# A minibinder against the allosteric domain of LeuA

We begin with a 63-residue minibinder lying against the allosteric (dimerisation) domain of 2-isopropylmalate synthase, LeuA, from Mycobacteriaceae.

The target: MPYLASTTPPPSTLVDAALPRGLRDRTAGMSWEAVLAAHGPTVGPLRLSGWKSSEPRHQGRRPWLGHRKFQATLAIGDLICNASVAAGGPVAALTEMLYEHGFPVEMLEFHQRDAGTQTVTFVHGSNGLRDEWAVGWDSDATQSALRAVVACANRVCA

The starting design: MVKVVEVVRHRKSGYYLIVIADDDNSPYDYYALASSPDKIKFLENLTEEVKELAKEVFKELLK

In silico complex, binder last:
């Protein structure tokens, strides 16, 4: 089944006031359904099928400087790749994995919003030649962020 | 209240994405994109607390 068929998108009433300015400017006059079609998850060469993280070995006073181990299974077209990195958090980890696998996208803006039982993530990413906004959602904030980053990478590198 | 969730250093540009959460005052998370404490670009209605937190992050990163 396609990735999108199993996920209910968040209702527009929960996110309208929170749309980032750059995305709101680009989507003026569009219905929420049209926004999701243009910026939501899409079928592309990059897919994230597995994700695992460990607790940091040392919690330190600055956990965002810590080195957590992250592991992912990436599908790139027909190829399955396993990736492992140490990073301070999941967005940093995924961004590094994507850079190493031919998707050098940098997140210029990152926004998360509560949308009832869902967390919605908006990202603005660039590869130096193109920039795109993307939207992801999930009940888990980390998965919401990862879905947004993957959607952004596919859109930027398409 | 306001905390740093994650810091992402972008390999190509050398810029940082700083993800900051405000769990007590807003359902929104924020970000800051910066290359130094005096070049931090903030979007939206960020409080002085958020701005000072971002500056402290850069002092730490640049040591």
């Amino acid at each position: 089944m396609p990735y999108l068929a199993s996920t209910t998108p968040p209702p527009s009433t929960l996110v309208d006031a929170a749309l980032p300015r750059g995305l709101r400017d680009r989507t003026a006059g569009m219905s929420w359904e049209a926004v999701l079609a243009a910026h939501g998850p899409t079928v592309g060469p990059l897919r994230l099928s597995g994700w695992k993280s460990s607790e940091p070995r040392h919690q330190g006073r600055r956990p965002w400087l810590g080195h957590r181990k992250f592991q992912a299974t990436l599908a790139i077209g027909d190829l399955i790749c396993n990736a492992s990195v140490a990073a301070g958090g999941p967005v940093a980890a995924l961004t590094e994995m994507l850079y190493e696998h031919g998707f050098p996208v940098e997140m210029l803006e990152f926004h998360q919003r509560d949308a009832g039982t869902q967390t919605v993530t908006f990202v603005h990413g660039s590869n130096g030649l193109r920039d795109e906004w993307a939207v992801g959602w999930d009940s888990d904030a980390t998965q919401s962020a990862l879905r947004a980053v993957v959607a952004c990478a596919n859109r930027v590198c398409a | 209240m306001v905390k740093v969730v994650e810091v992402v250093r972008h390999r190509k540009s050398g810029y940082y994405l700083i993800v900051i959460a405000d769990d007590d005052n807003s359902p929104y998370d924020y970000y800051a994109l910066a290359s130094s404490p005096d070049k931090i670009k903030f979007l939206e209605n960020l409080t002085e607390e958020v701005k000072e937190l971002a500056k402290e992050v850069f002092k730490e990163l640049l040591k």

The binder's first strand runs past target V91 and A92 to M107, and the following loop meets target E96, E100 and E106. Its second strand touches target E109 and F110, while its helix reaches target R62 and W64.

Every structure and outcome here is computed, with no measured affinity behind it. Each variant is built on the best design so far, the baseline, and compared with it.

## The first strand and its loop

We start with V4I+H10K+K12R+L61F. Its predicted interaction with the target suffers badly. In the baseline, binder V4 and L61 rest against target W64, H10 hydrogen-bonds to the target's M107 backbone, and K12 to that of N127. The variant cannot be placed reliably, so we cannot trace the damage to one replacement.

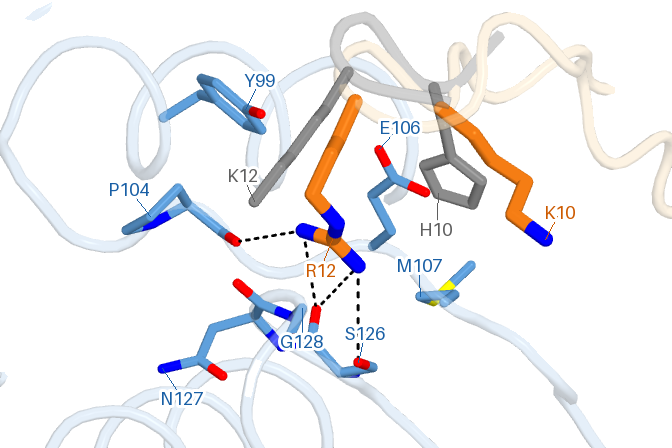
K12R and H10K near target E106, M107 and N127, with old side chains gray, new ones orange and target residues blue. In every panel, a dashed line is a polar contact in that particular model; only those that persist from model to model count as bonds in the text.

Next is H10Y, whose affinity in silico is on par with the baseline. Tyrosine keeps the hydrogen bond to the target's M107 backbone and reaches target T95, while binder K12 loses its bond to N127. The larger ring seems to fit without adding much.

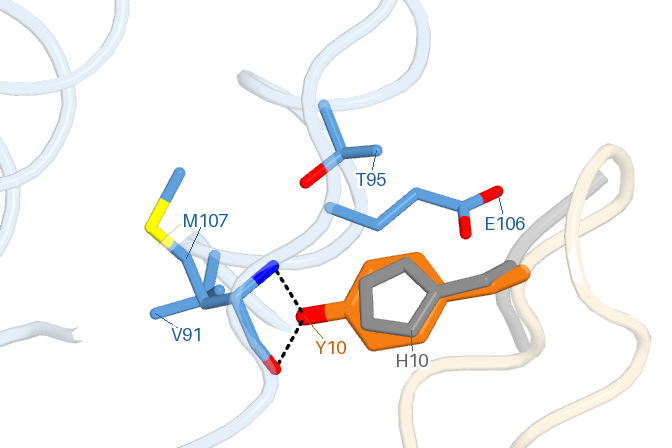
H10Y beside target T95, E106 and M107.

With E6Q+R11A, predicted binding falls far short of the baseline. Binder E6 accepts hydrogen bonds from the backbone of target V91 and A92, and R11 forms salt bridges with target E96 and E100. Both charges disappear, and no dependable pose emerges. Either loss could be responsible.

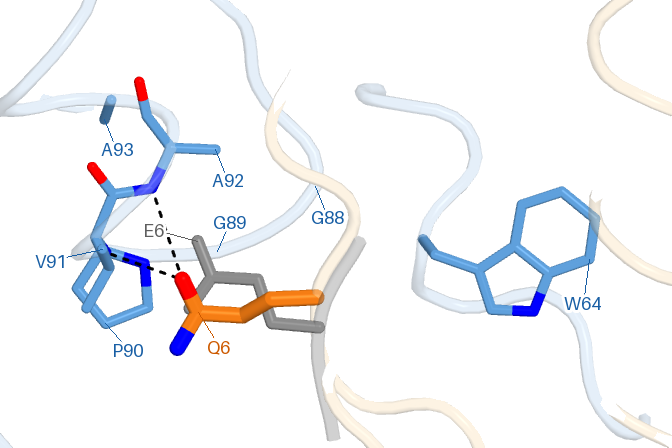
E6Q near target G89, P90, V91 and A92.

Now consider E6D+K12R+V19I+D29K, which is expected to strengthen the complex. The shorter D6 keeps its bonds to the target's V91 and A92 backbone and adds one to G89. Binder R12 gains a salt bridge with target E106, and I19 reaches target V91 as well as F110. Binder D29 only grazes target Q112, and K29 finds no lasting partner. We cannot yet divide the credit, but all four replacements enter the baseline.

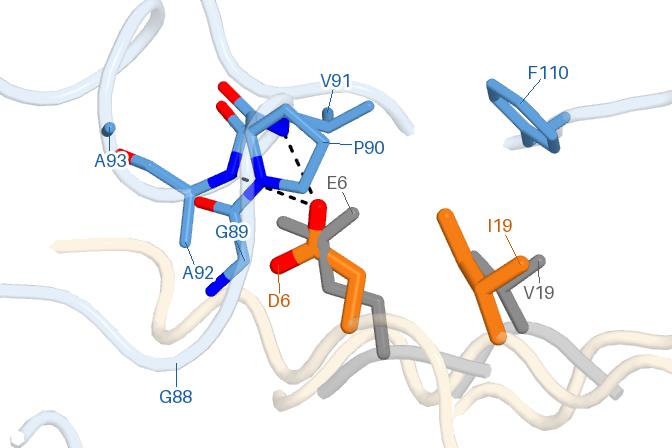
E6D and V19I with target G89, V91, A92 and F110.

## The third strand and the target's strand

P27K+Y31L leaves the modelled hold on the target about as it was. Binder position 27 still touches target D114. Binder Y31 lies along target E109, F110 and H111 and hydrogen-bonds to E109 and H111, whereas leucine keeps no regular contact. Those tyrosine contacts may be worth less than they appear.

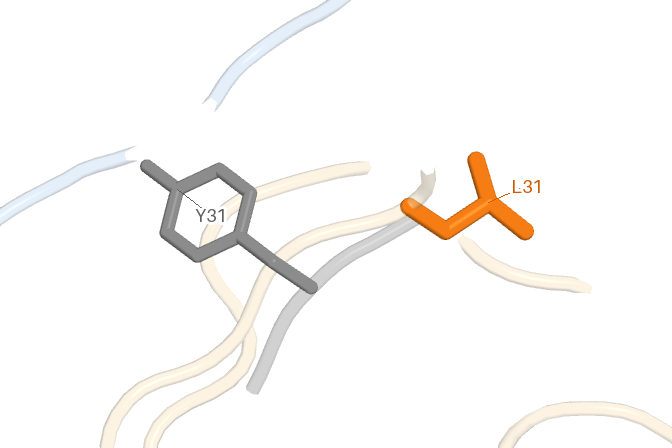
Y31L, with the old binder laid onto the new pose and no target residue near enough to draw.

Now take Y31S alone. Judged against the baseline, its predicted hold is firmer. Serine gives up the ring's broad contact and hydrogen-bonds to the backbone of target F110, while binder K29 gains a backbone-to-backbone bond with target Q112. A small polar side chain plausibly lets the strands approach while supplying a bond that leucine cannot. We carry Y31S forward.

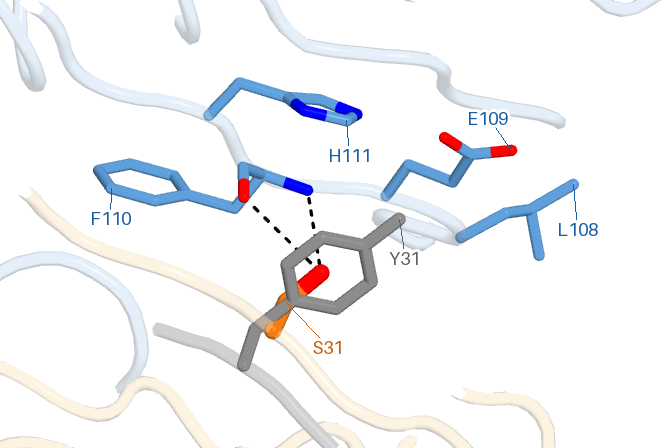
Y31S beside target E109, F110 and H111.

## Back along the first strand

For R9F+H10N, the computed interaction is essentially unaffected. Neither arginine nor phenylalanine at binder position 9 engages the target steadily. Binder N10 loses histidine's close fit against target M107 but keeps the hydrogen bond to its backbone, suggesting that the ring is dispensable.

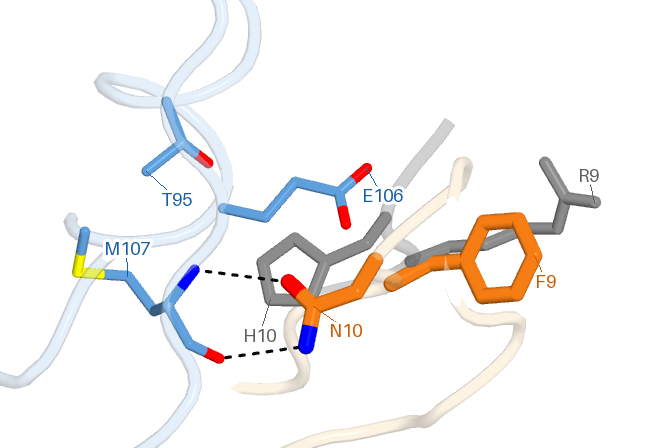
H10N and R9F near target T95, E106 and M107.

D6E restores the original glutamate, and in silico affinity declines. Binder E6 still bonds to the backbone of target V91 and A92 and now touches P90, but the bond to G89 is gone. The charge is unchanged, so length is the likely issue: aspartate appears to place its carboxylate better against these backbone groups.

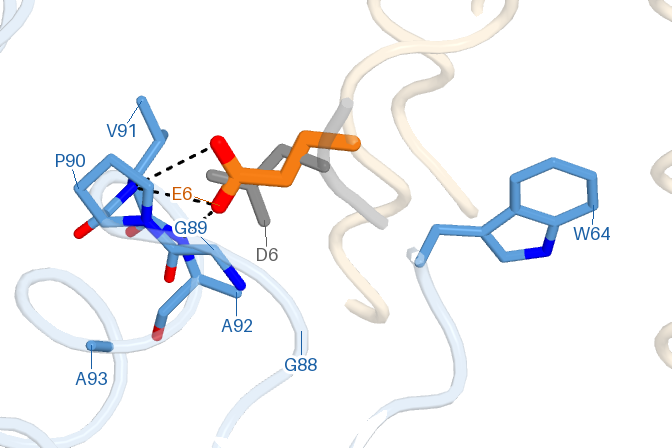
D6E against target G89, P90, V91 and A92.

## Around target Q112 and D114

Predicted binding of P27E+Y28W+K29R+L43T parallels the baseline. Binder E27 brings a like charge near target D114, W28 shifts its contact from D114 to R113, and T43 keeps target H111 but loses E109. Binder R29 preserves lysine's contacts with target F110 and Q112. These changes may each be minor, or they may cancel.

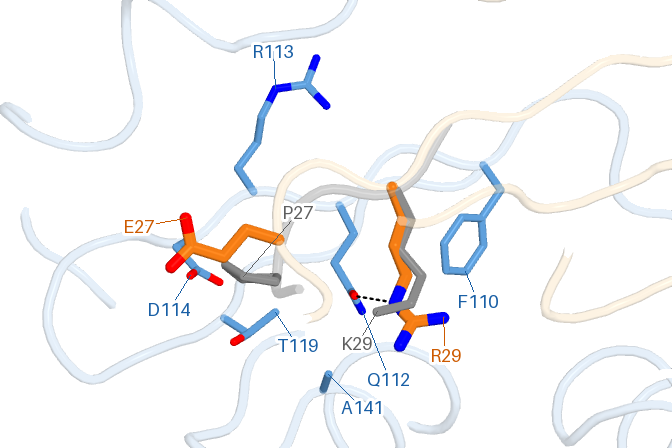
K29R and P27E near target F110, Q112, R113 and D114.

P27I+S31Y is expected to weaken the complex. Binder I27 lacks proline's backbone bond with target R113 and only brushes D114 and A141. The returning Y31 covers target F110 to Q112 and bonds to the Q112 backbone, but serine's bond to F110 disappears, as does the backbone pairing of binder K29 with Q112. This fits a preference for serine, although P27I may contribute.

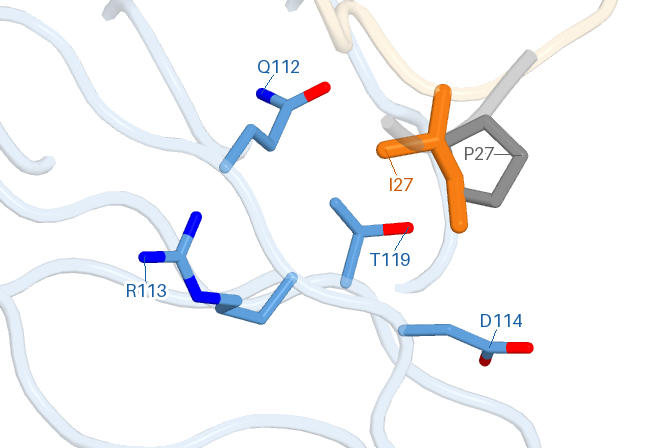
P27I near target Q112, R113 and D114.

D6E+K29D leaves the predicted hold much looser. Binder E6 again misses the target's G89 backbone, and D29 loses lysine's hydrogen bonds with target Q112. D6E alone costs less on this same baseline, so K29D probably adds harm. A short acid seems a poor substitute for the long, basic lysine or arginine here.

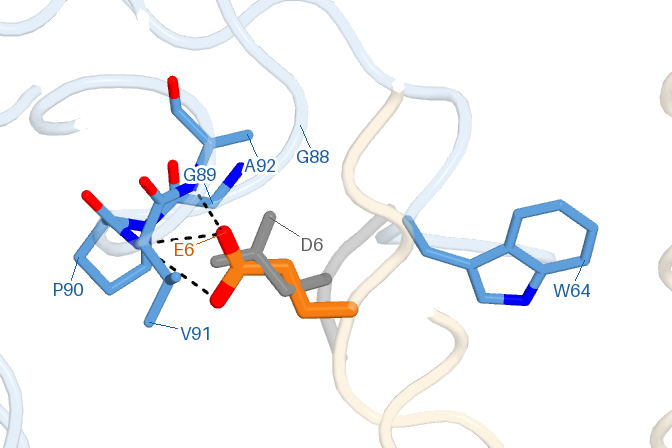
D6E beside target G89, P90, V91 and A92.

## Near target E106 and F110

With R12A, the modelled hold is neither firmer nor looser than the baseline's. Alanine loses the salt bridge with target E106 and the bonds to the S126 and N127 backbone, yet binder position 12 still bonds to E106 through its own backbone. That bond may matter more than the arginine, which as an exposed side chain could be nearly as comfortable in water.

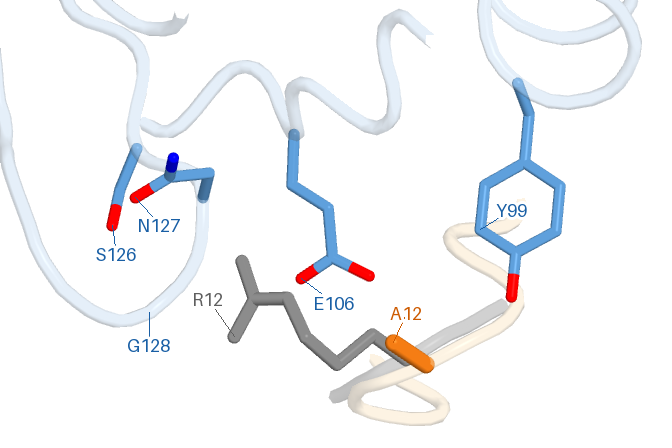
R12A near target E106, S126, N127 and G128.

The predicted interaction is unaffected by I19L. Like isoleucine, binder L19 nestles against target V91 and F110. Nearby contacts shuffle, including loss of the backbone bond between binder K29 and target Q112, but this hydrophobic patch seems to accept either shape.

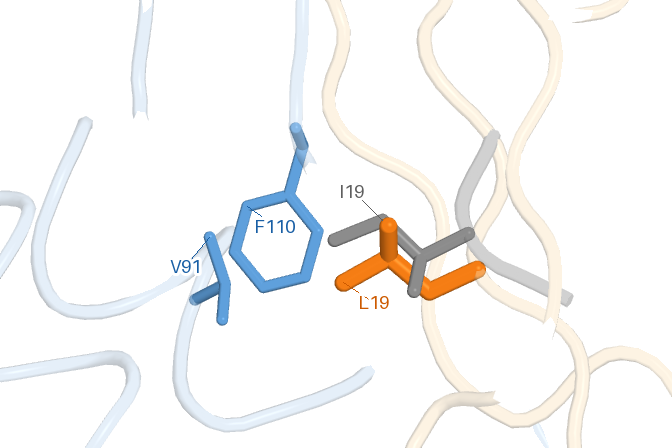
I19L with target V91 and F110.

Next comes H10N+Y30G, and in silico affinity improves. Binder N10 keeps the bond to the target's M107 backbone, while G30 gives up tyrosine's faint contact with target F110. Binder Y28 now meets F110 and V8 meets M107, although K29 loses its backbone pairing with target Q112. H10N made no difference alongside R9F, which hints at Y30G, perhaps through added flexibility, but neither is tested alone. Both join the baseline.

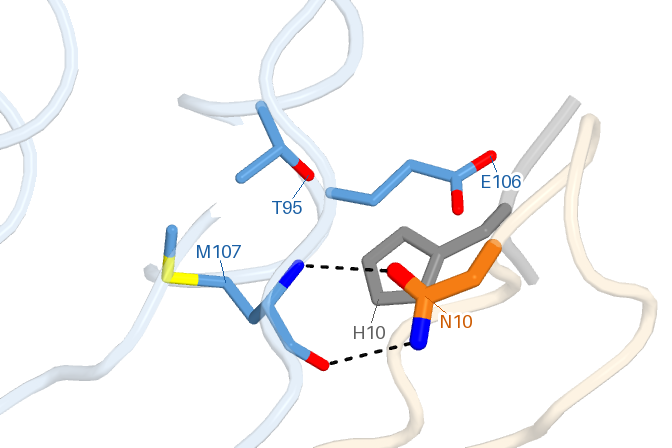
H10N near target T95, E106 and M107.

## The outer loops

Predicted binding of D24L+L33F+E44L+E60D underperforms the baseline by a wide margin. Binder D24, E44 and E60 lose their salt bridges with target R68, R113 and R62, respectively, and F33 loses leucine's light touch on target M107 and L108. The whole binder shifts. Losing charge pairs is a plausible cause, though we cannot single out a replacement.

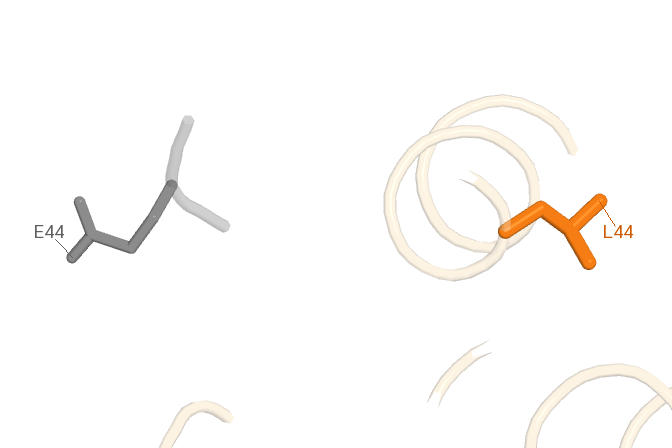
E44L, with the old binder laid onto the new pose and no target residue within drawing range.

P27D+L43A is expected to strengthen the complex. Binder D27 gives up proline's contact with target A141, and A43 loses leucine's contact with target E109 and only skims H111. Meanwhile, binder Y28 moves its hydrogen bond from the target's Q112 backbone to that of F110, and E44 loses its salt bridge with target R113. The gain may be indirect, since these contacts do not clearly explain it. We keep both replacements.

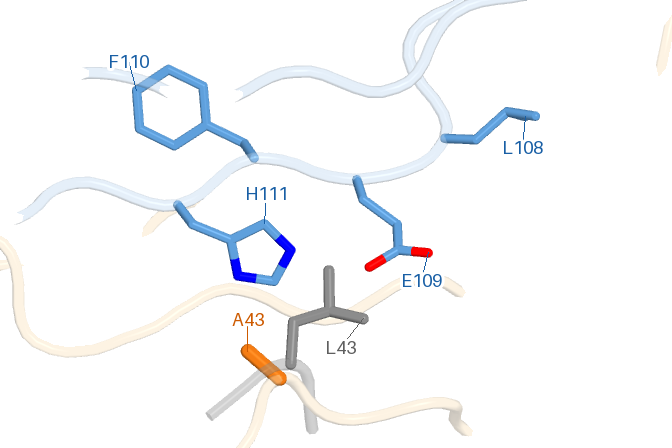
L43A near target L108, E109, F110 and H111.

## The acidic helix and the backbone before it

R11W+S31V leaves the modelled hold far looser. Binder W11 touches target Y99, P104 and E106 but cannot replace arginine's salt bridges with E96 and E100. Binder V31 lacks serine's hydroxyl, and both it and Y28 lose their bonds to the target's F110 backbone. Two polar attachments go together, so either could explain the drop.

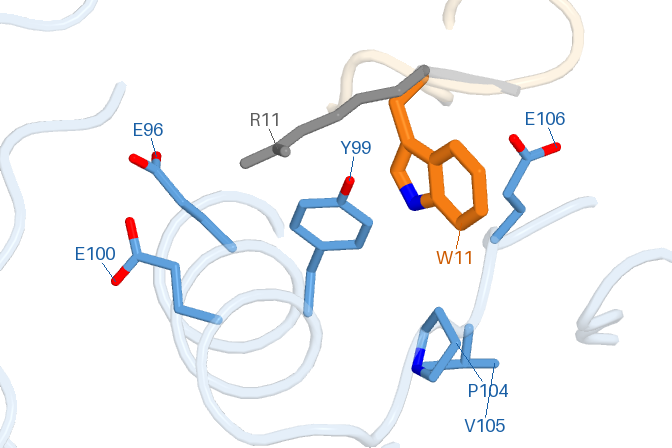
R11W among target E96, Y99, E100 and E106.

With D6E+R11P, the predicted hold is looser than the baseline's. Binder E6 retains the backbone bonds to target V91 and A92. Binder P11 still touches target Y99, but it has no charge for E96 and E100 and no backbone NH for E106. Because D6E was unfavorable by itself, proline's share is uncertain.

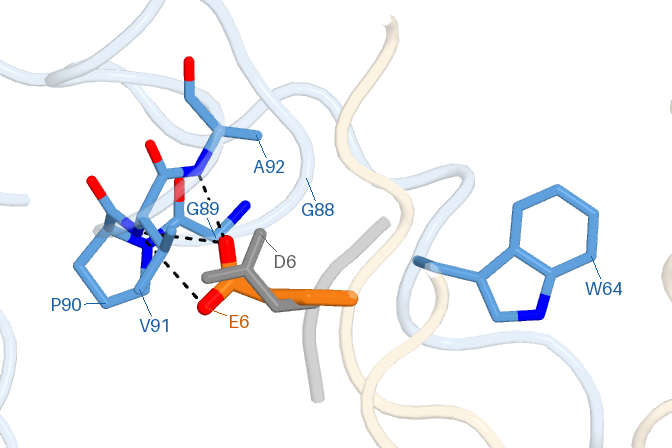
D6E near target G89, P90, V91 and A92.

## What the target asks of a binder

The best design is the baseline reached with P27D+L43A, and its predicted binding is far better than the start's, with a confidently modelled interface. It carries E6D+H10N+K12R+V19I+P27D+D29K+Y30G+Y31S+L43A.

Its sequence: MVKVVDVVRNRRSGYYLIIIADDDNSDYKGSALASSPDKIKFAENLTEEVKELAKEVFKELLK

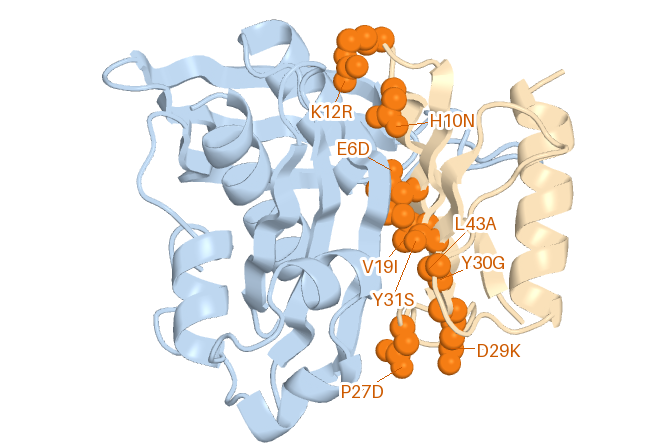
The final complex, with the target pale blue, the binder pale orange and side chains that differ from the start as orange spheres.

The predictions favor short polar side chains that meet the target's backbone. The clearest cases, each isolated by a single replacement, are aspartate at binder position 6, facing target V91 and A92, and serine at position 31, facing target F110. Binder position 10 bonds to the target's M107 backbone with histidine, tyrosine or asparagine.

They also favor keeping binder R11 opposite target E96 and E100. Every variant that replaces it fares worse, though each carries another change. Binder positions 12 and 13 meet target E106 through their backbones, and the long side chain at 12 appears optional.

Hydrophobic contacts complete the modelled interface: binder V8 against target V91, A92 and M107, isoleucine or leucine at position 19 against target V91 and F110, and binder V4, V7 and V57 around target W64. Small residues at binder positions 30 and 43 accompany gains, without being isolated.

The predictions argue against lengthening binder D6, putting tyrosine or valine in place of S31, placing aspartate at position 29, or stripping several outer salt bridges at once. Throughout, a well-placed bond to the target's backbone tends to be favored over a larger side chain that simply touches more.